The target was a Rieske 2Fe-2S domain-containing protein from Bacillaceae, possibly a single domain of it.

Target sequence: MKQLVCKVDELASGEMKSFEIRNRKIVLVRNGDEFHAVSGICPHQAALMGEGHLKGTTLTTSEVGHYCYGKDRQIITCPWHHYEFDVTTGVSLFDSEYKLKTYNVEVTNDEVLIDI

Starting nanobody binder, numbered sequentially along the chain: QVQLQESGGGLVQAGGSLRLSCAGSGRGVTFLIMAWFRQAPGKEREFVSSINLDLDFAVYRDSVKGRFTIARDNAANAVYLQMNSLKPEDTAVYYCAAILGRTFREYWGQGTQVTVSS

Backbone model:
Amino acid sequence: MKQLVCKVDELASGEMKSFEIRNRKIVLVRNGDEFHAVSGICPHQAALMGEGHLKGTTLTTSEVGHYCYGKDRQIITCPWHHYEFDVTTGVSLFDSEYKLKTYNVEVTNDEVLIDI
Amino acid sequence: QVQLQESGGGLVQAGGSLRLSCAGSGRGVTFLIMAWFRQAPGKEREFVSSINLDLDFAVYRDSVKGRFTIARDNAANAVYLQMNSLKPEDTAVYYCAAILGRTFREYWGQGTQVTVSS
Repeated sequence: MKQLVCKVDELASGEMKSFEIRNRKIVLVRNGDEFHAVSGICPHQAALMGEGHLKGTTLTTSEVGHYCYGKDRQIITCPWHHYEFDVTTGVSLFDSEYKLKTYNVEVTNDEVLIDI
Repeated sequence: QVQLQESGGGLVQAGGSLRLSCAGSGRGVTFLIMAWFRQAPGKEREFVSSINLDLDFAVYRDSVKGRFTIARDNAANAVYLQMNSLKPEDTAVYYCAAILGRTFREYWGQGTQVTVSS
């Protein structure tokens, strides 16, 4: 049920790494002391998400014509078609038709574990 | 409950052809995409081909384009991969993968060996 992915120090803040666990491709993303685990294949055409990159996104503000950059290192991109997903929720930023599967992550004793 | 089963692997001479099949089982299952990946010894699993079942649209790795064809079977949740003009570098374990449309959960088969001799 809980599966060991790696040790905490195997992944630096702002980075992601692909793993194969229980015959599944998993991408683990680290942001500060938080770890997020998502499916390693894009729900659009099965591109390997680990070959994409992490970024932030433009957020709307209350001021007309103004926006800010936020969620840095929290958005994962599909390498082929630029689909963007929030790694904390799996929700696509621009296409509500697609969602990326997320997995619960637990950090204990310097080990990163996921529920799959 | 959801399972994918590959079949059709084997040994074939270079230049030959082979057809792989993948069938999904499970109650009330509707897959959004089905895909083929492959993994040679000591290498990472790599994408081969996929088909989006809603759009009926296929994508191929450049190195297999024109030689391989993915298509859905008439049965629900089933696809095949027709592999023509096979080369020794196509030797690998081929894995079927699928994403379920309602949950976006991915599933993988156990793999089938394809060996292309020179």

All structures and binding outcomes were computed, and none was measured.

## Mutant 1

With Ile99 to Leu and Phe104 to Leu, both in CDR3, the binder was predicted to bind less tightly than the starting design, which remained the baseline. Binder Ile99 had rested against target Ile41 and Pro43, and binder Phe104 against target Pro43, Tyr98 and Lys99. The mutant could not be placed reliably. Leucine is hydrophobic like both originals, so shape may have mattered, but neither edit could be singled out.

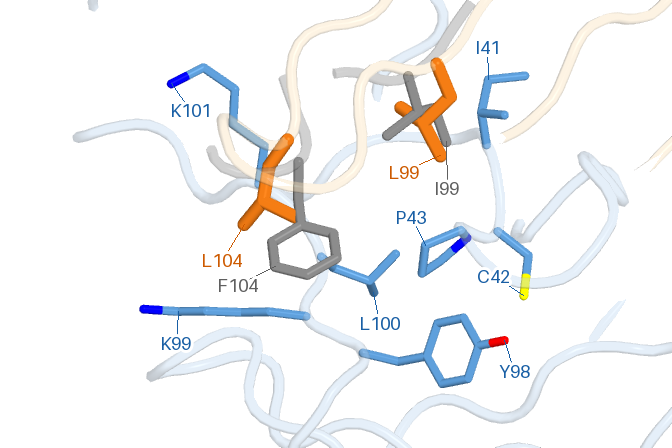
Ile99 to Leu and Phe104 to Leu near target Ile41, Pro43, Tyr98 and Lys99, with old side chains gray, new ones orange and target residues blue. Each close-up shows one of several predicted models, with close polar atoms joined by dashes; a bond that most other predictions lack is treated as absent in the text.

## Mutant 2

Arg105 to Asn, in CDR3, produced tighter predicted binding than the baseline. The binder's arginine had held a positive charge close to target Arg24 and Lys101, which are also positive. The neutral asparagine lay against target Lys101 and hydrogen-bonded to it, probably replacing repulsion with a favorable polar contact. This mutant became the baseline.

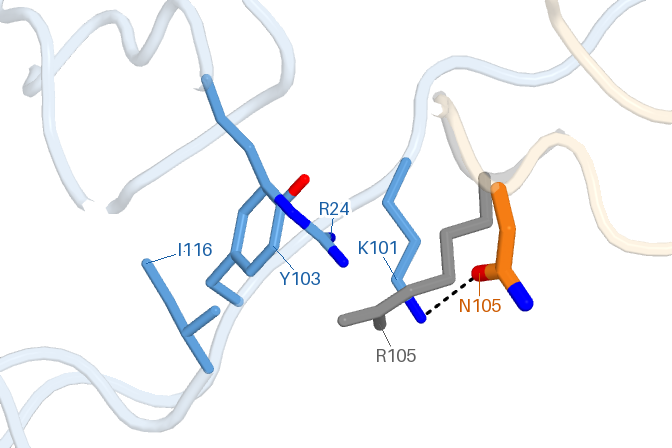
Arg105 to Asn, with target Arg24, Lys101 and Tyr103.

## Mutant 3

For Ile99 to Tyr, the computed outcome was strongly negative, and the baseline was kept. The binder's isoleucine had touched target Ile41 and Pro43, whereas the tyrosine mutant had no dependable binding geometry. The larger ring may not have fitted among the neighboring side chains of this particular binder.

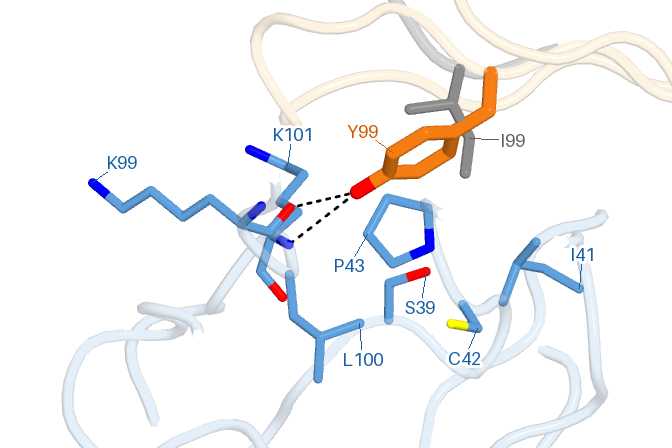
Ile99 to Tyr, with target Ile41, Pro43 and Lys99.

## Mutant 4

For the binder carrying Ala97 to Trp, at the base of CDR3, predicted association was heavily disfavored relative to the baseline. The alanine had only grazed target Ile41, and the mutant's placement was uncertain. Tryptophan adds much bulk, which the surrounding interface, as it then stood, may have been unable to absorb. The edit was not retained.

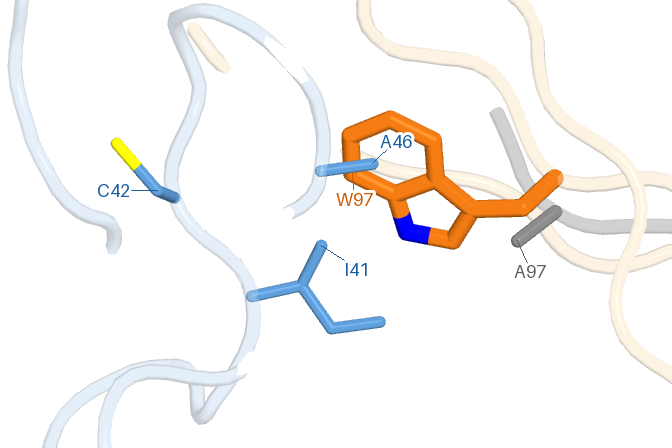
Ala97 to Trp, with target Ile41, Cys42 and Ala46.

## Mutant 5

Ile51 to Val with Asn52 to Tyr, both in CDR2, made the binder far worse in the prediction, and both were discarded. Binder Ile51 had made only marginal contact with target Gln45, while binder Asn52 had hydrogen-bonded to the backbone of target His44. No reliable complex emerged. Losing that bond was a plausible cause, although the edits were not separated.

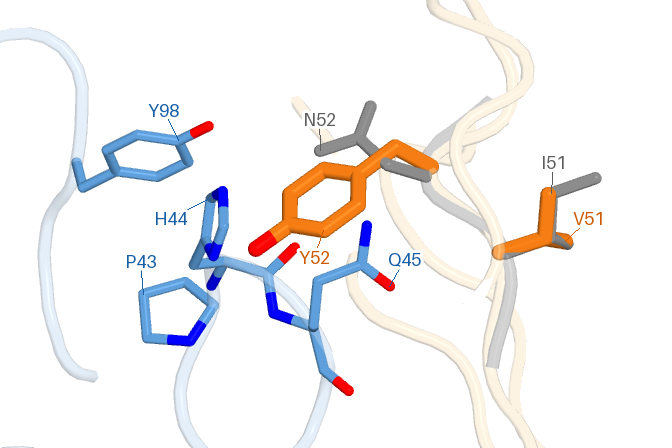
Ile51 to Val and Asn52 to Tyr, overlaid on the baseline pose, with target His44, Gln45 and Tyr98.

## Mutant 6

Combining Ile33 to Thr in CDR1 with Ala97 to Trp gave a predicted gain in binding over the baseline. Binder Ile33 had lain against target Pro43, His44 and Gln45. Threonine kept the Gln45 contact and, having a hydroxyl, formed hydrogen bonds to the backbone of Pro43 and His44. Binder Trp97 covered target Ile41 and Ala46, which the alanine had scarcely reached.

Nearby contacts shifted as well. Binder Phe47 gained target Ala46, and binder Ser50 and Phe57 settled against target Gln45. Binder Phe37 lost target Leu48, and binder Ile99 and Glu106 lost target Ile41. Since the tryptophan alone had fared badly in mutant 4, the smaller, polar threonine appeared to allow an arrangement that accommodated it. Both edits entered the baseline.

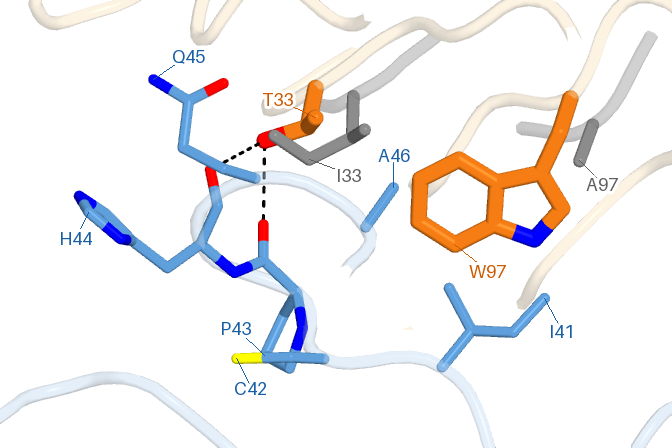
Ile33 to Thr and Ala97 to Trp, with target Ile41, Pro43, His44, Gln45 and Ala46.

## Mutant 7

With Trp97 to Ser, the binder was predicted to bind much less tightly, and the baseline stood. The tryptophan had covered target Ile41 and Ala46, and the serine mutant could not be positioned with confidence. A small polar side chain probably left this hydrophobic patch poorly filled.

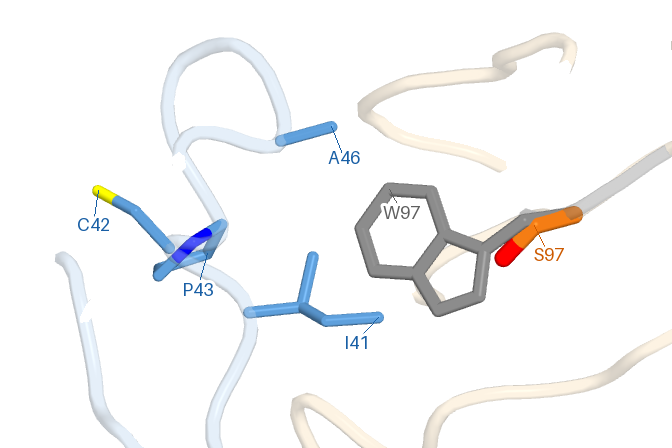
Trp97 to Ser, overlaid on the baseline pose, with target Ile41, Pro43 and Ala46.

## Mutant 8

Ser50 to Asn with Val59 to Ile, both in CDR2, produced far looser predicted binding than the baseline, and neither was kept. Binder Ser50 had sat against target Gln45, hydrogen-bonding to both its backbone and its side chain. Binder Val59 had touched target Gln45 and Trp80. The mutant gave no trustworthy pose. Both edits added volume beside that glutamine, so either could have caused crowding.

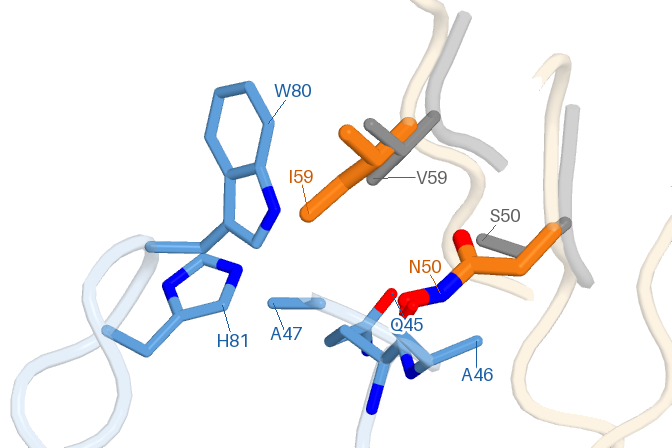
Ser50 to Asn and Val59 to Ile, with target Gln45, Ala46 and Trp80.

## Mutant 9

The computed outcome of Asn52 to Asp was strongly negative against the baseline, which was retained. The binder's asparagine had hydrogen-bonded to target Tyr98 and the backbone of target His44, and the mutant's binding mode was unresolved. Aspartate is nearly the same size but is charged and cannot normally donate a hydrogen bond. The position therefore seemed to need a donor or to tolerate negative charge poorly.

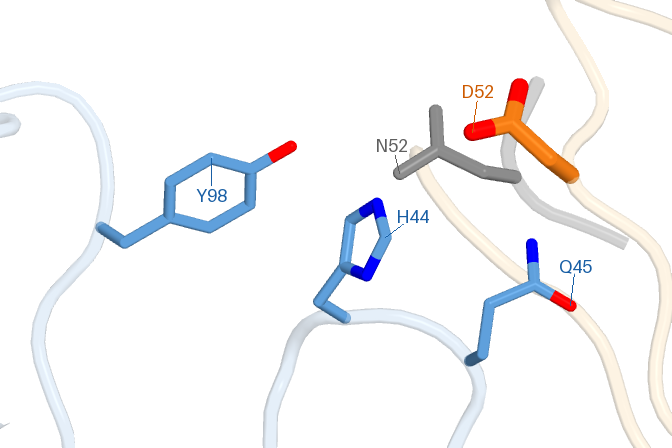
Asn52 to Asp, with target His44, Gln45 and Tyr98.

## Mutant 10

For the binder carrying Val59 to Asn, predicted association was strongly disfavored, leaving the baseline unchanged. The valine had nestled against target Gln45 and Trp80, but the mutant had no well-defined position. A polar amide was probably a poor substitute for a compact hydrophobic group beside the target's indole ring.

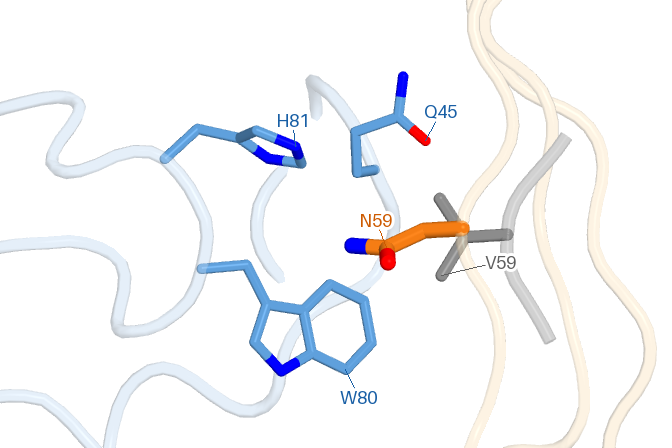
Val59 to Asn, with target Gln45, Trp80 and His81.

## Mutant 11

Leu32 to Tyr in CDR1, together with Asn52 to Gln, made predicted binding far worse, and both were dropped. Binder Leu32 had contacted target Pro43 and Tyr98, next to the hydrogen bonds from binder Asn52 to target His44 and Tyr98. The complex could not be modelled reliably. Glutamine keeps the amide but holds it farther out, and tyrosine is bulkier than leucine, so either could have disturbed the fit.

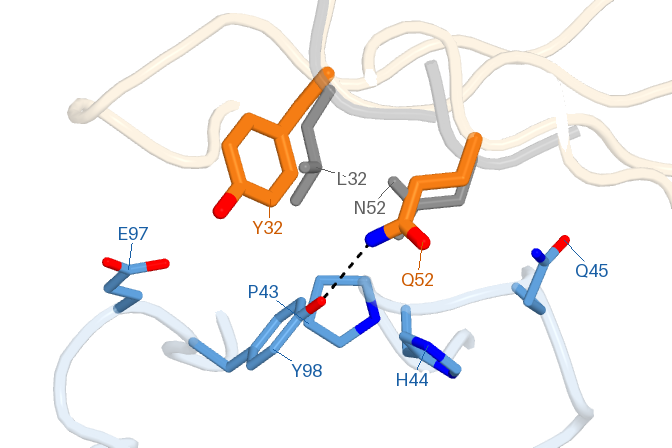
Leu32 to Tyr and Asn52 to Gln, with target Pro43, His44 and Tyr98.

## Mutant 12

Ser50 to Leu gave a large predicted loss of binding relative to the baseline and was not kept. Leucine is larger than serine and cannot make its side-chain hydrogen bonds to target Gln45. No dependable pose was obtained. As mutant 8 had also suggested, a small hydroxyl-bearing residue appeared to suit this position.

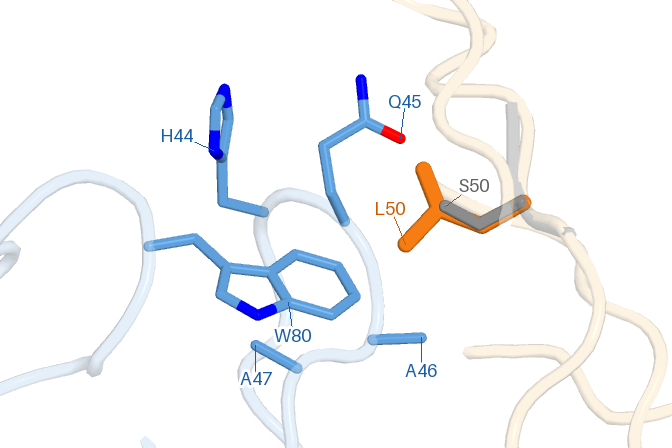
Ser50 to Leu, overlaid on the baseline pose, with target Gln45, Ala46 and Trp80.

## Mutant 13

With Trp97 to Val, the binder was predicted to bind less tightly, so tryptophan stayed. Valine still touched target Ile41 but no longer reached target Ala46. Binder Phe37 regained target Leu48, and binder Ile99 and Glu106 regained target Ile41. Binder Phe47 and Phe57 lost their packing against target Ala46 and Gln45, respectively, and binder Trp108 lost its hydrogen bond to the backbone of target Asn23.

Much of the rearrangement in mutant 6 was thus reversed. The loss was milder than with serine, suggesting that, alongside binder Thr33, both hydrophobicity and size helped at position 97.

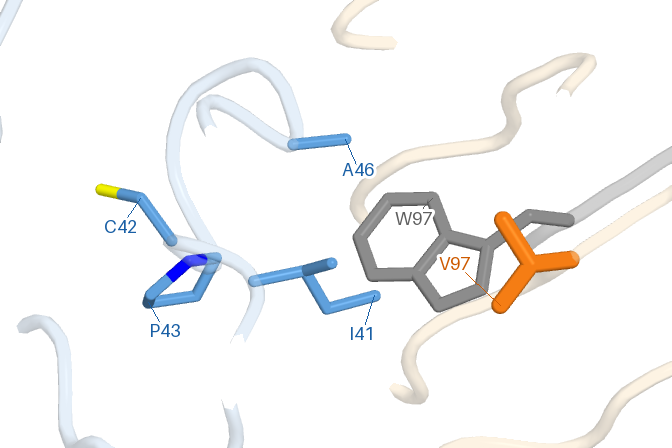
Trp97 to Val, with target Ile41, Pro43 and Ala46.

## Mutant 14

Val59 to Ser with Ile99 to Leu produced far looser predicted binding, and the baseline held. Binder Val59 had met target Gln45 and Trp80, and binder Ile99 had met target Pro43. The mutant's placement was unreliable. The result was consistent with a need for hydrophobic contact at position 59, as in mutant 10, but the leucine may also have contributed.

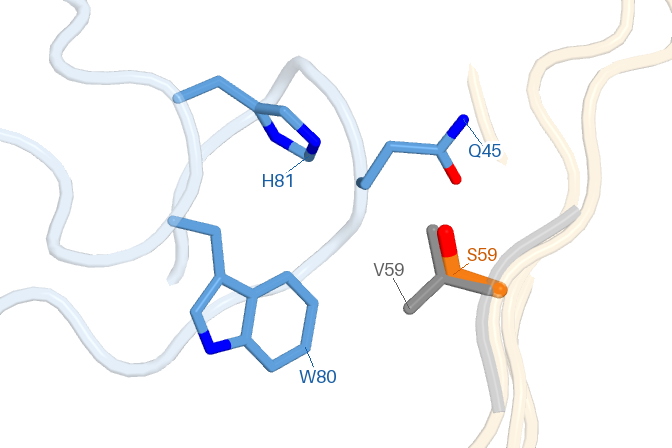
Val59 to Ser, overlaid on the baseline pose, with target Gln45, Trp80 and His81.

## Mutant 15

Ile99 to Tyr, computed against the current baseline, was positive for binding and was carried forward. Like the isoleucine, the tyrosine rested on target Pro43, and it added a hydrogen bond to the backbone of target Lys99. Binder Leu32 lost contact with target Pro43, and binder Phe104 with target Pro43 and Tyr98.

The same edit had been strongly unfavorable in mutant 3, before the binder carried Thr33 and Trp97. With that pair present, binder Ile99 had already lost contact with target Ile41, a shift that may have left room for the ring.

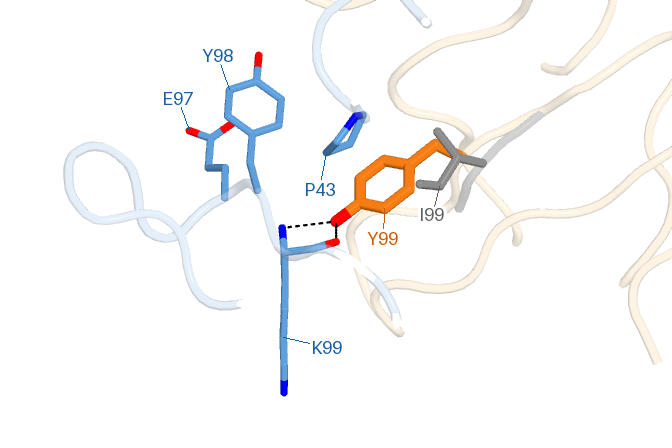
Ile99 to Tyr, with target Pro43, Tyr98 and Lys99.

## Mutant 16

For the binder carrying Thr33 to Val and Asn52 to Lys, predicted association was disfavored relative to the baseline, and neither edit was retained. Valine resembles threonine without its hydroxyl, and it touched target His44 but lost the hydrogen bonds to the backbone of target Pro43 and His44. The lysine lay along target His44 and Gln45 and hydrogen-bonded to His44, replacing the asparagine's bonds to the His44 backbone and target Tyr98.

Binder Glu44 gained a salt bridge to target Lys25. However, binder Leu32 lost target Tyr98, and target Gln45 lost its contact with binder Val59 and its side-chain hydrogen bond to binder Ser50. The weakened polar network probably outweighed the gains, though the edits could not be judged separately.

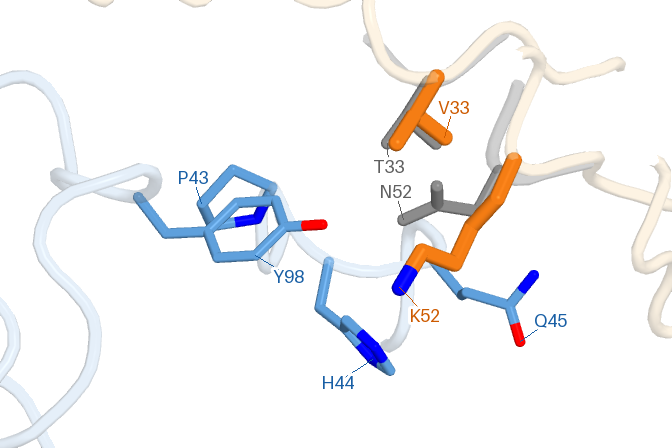
Thr33 to Val and Asn52 to Lys, with target Pro43, His44, Gln45 and Tyr98.

## Mutant 17

Phe57 to Asp, in CDR2, made no appreciable difference to predicted binding, and the baseline was kept. Both residues hydrogen-bonded to target Gln45 through the binder's backbone. That bond does not require a particular side chain, which probably explained why so large a chemical change was tolerated.

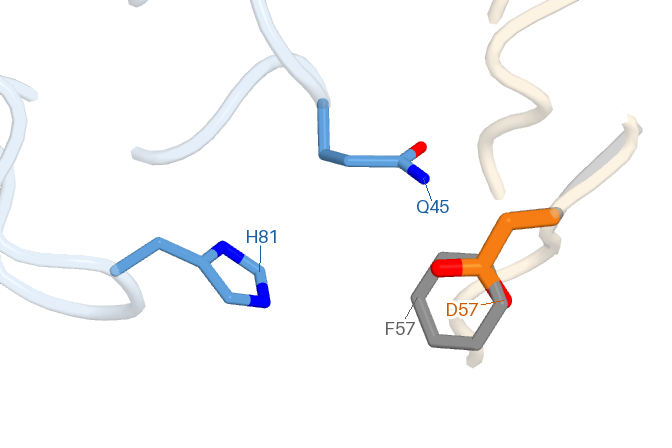
Phe57 to Asp, with target Gln45 and His81.

## Mutant 18

Gly101 to Lys, in CDR3, gave predicted binding on par with the baseline and was not adopted. The glycine had made no stable contact with the target, whereas the lysine lay against target Glu97 and formed a salt bridge with it. The contacts did not explain why this brought no gain.

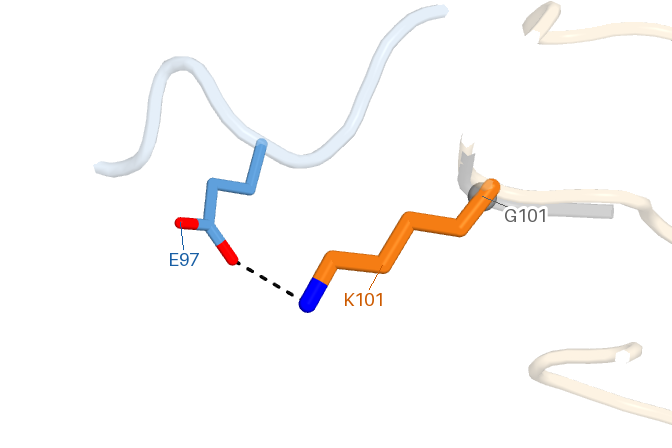
Gly101 to Lys, with target Glu97.

## Final design and target preferences

The best design was mutant 15, which carried Ile33 to Thr, Ala97 to Trp, Ile99 to Tyr and Arg105 to Asn. It was predicted to bind far better than the starting design, with moderate confidence in the modelled interface.

Final sequence: QVQLQESGGGLVQAGGSLRLSCAGSGRGVTFLTMAWFRQAPGKEREFVSSINLDLDFAVYRDSVKGRFTIARDNAANAVYLQMNSLKPEDTAVYYCWAYLGRTFNEYWGQGTQVTVSS

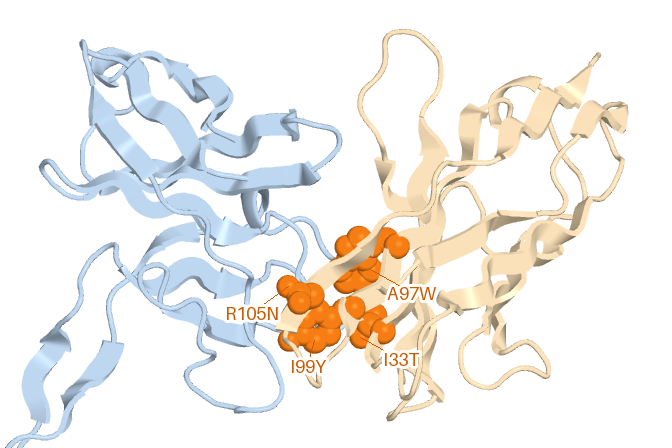
The whole final complex, with the target pale blue, the binder pale orange and side chains that differ from the start as orange spheres.

The predictions favored a binder built around the target loop from Ile41 to Ala46. Its polar groups were best met by short hydrogen-bonding side chains: binder Thr33 at the backbone of target Pro43 and His44, binder Asn52 at target His44 and Tyr98, and binder Ser50 at target Gln45. Hydrophobic contact came from binder Trp97 over target Ile41 and Ala46, binder Tyr99 at target Pro43, and the compact binder Val59 beside target Trp80. Tyr99 also bonded to the target backbone. The binder's framework residues Phe37, Arg45, Phe47 and Trp108 added contacts but were never varied.

The predictions disfavored positive charge at binder position 105, near target Arg24 and Lys101, as well as leucine at 50, aspartate at 52, a polar residue at 59 and shrinking Trp97. Positions 57 and 101 accepted the charged residues tried without benefit. The large aromatics depended on their neighbors: Trp97 was favored only together with Thr33, and Tyr99 only once both were in place.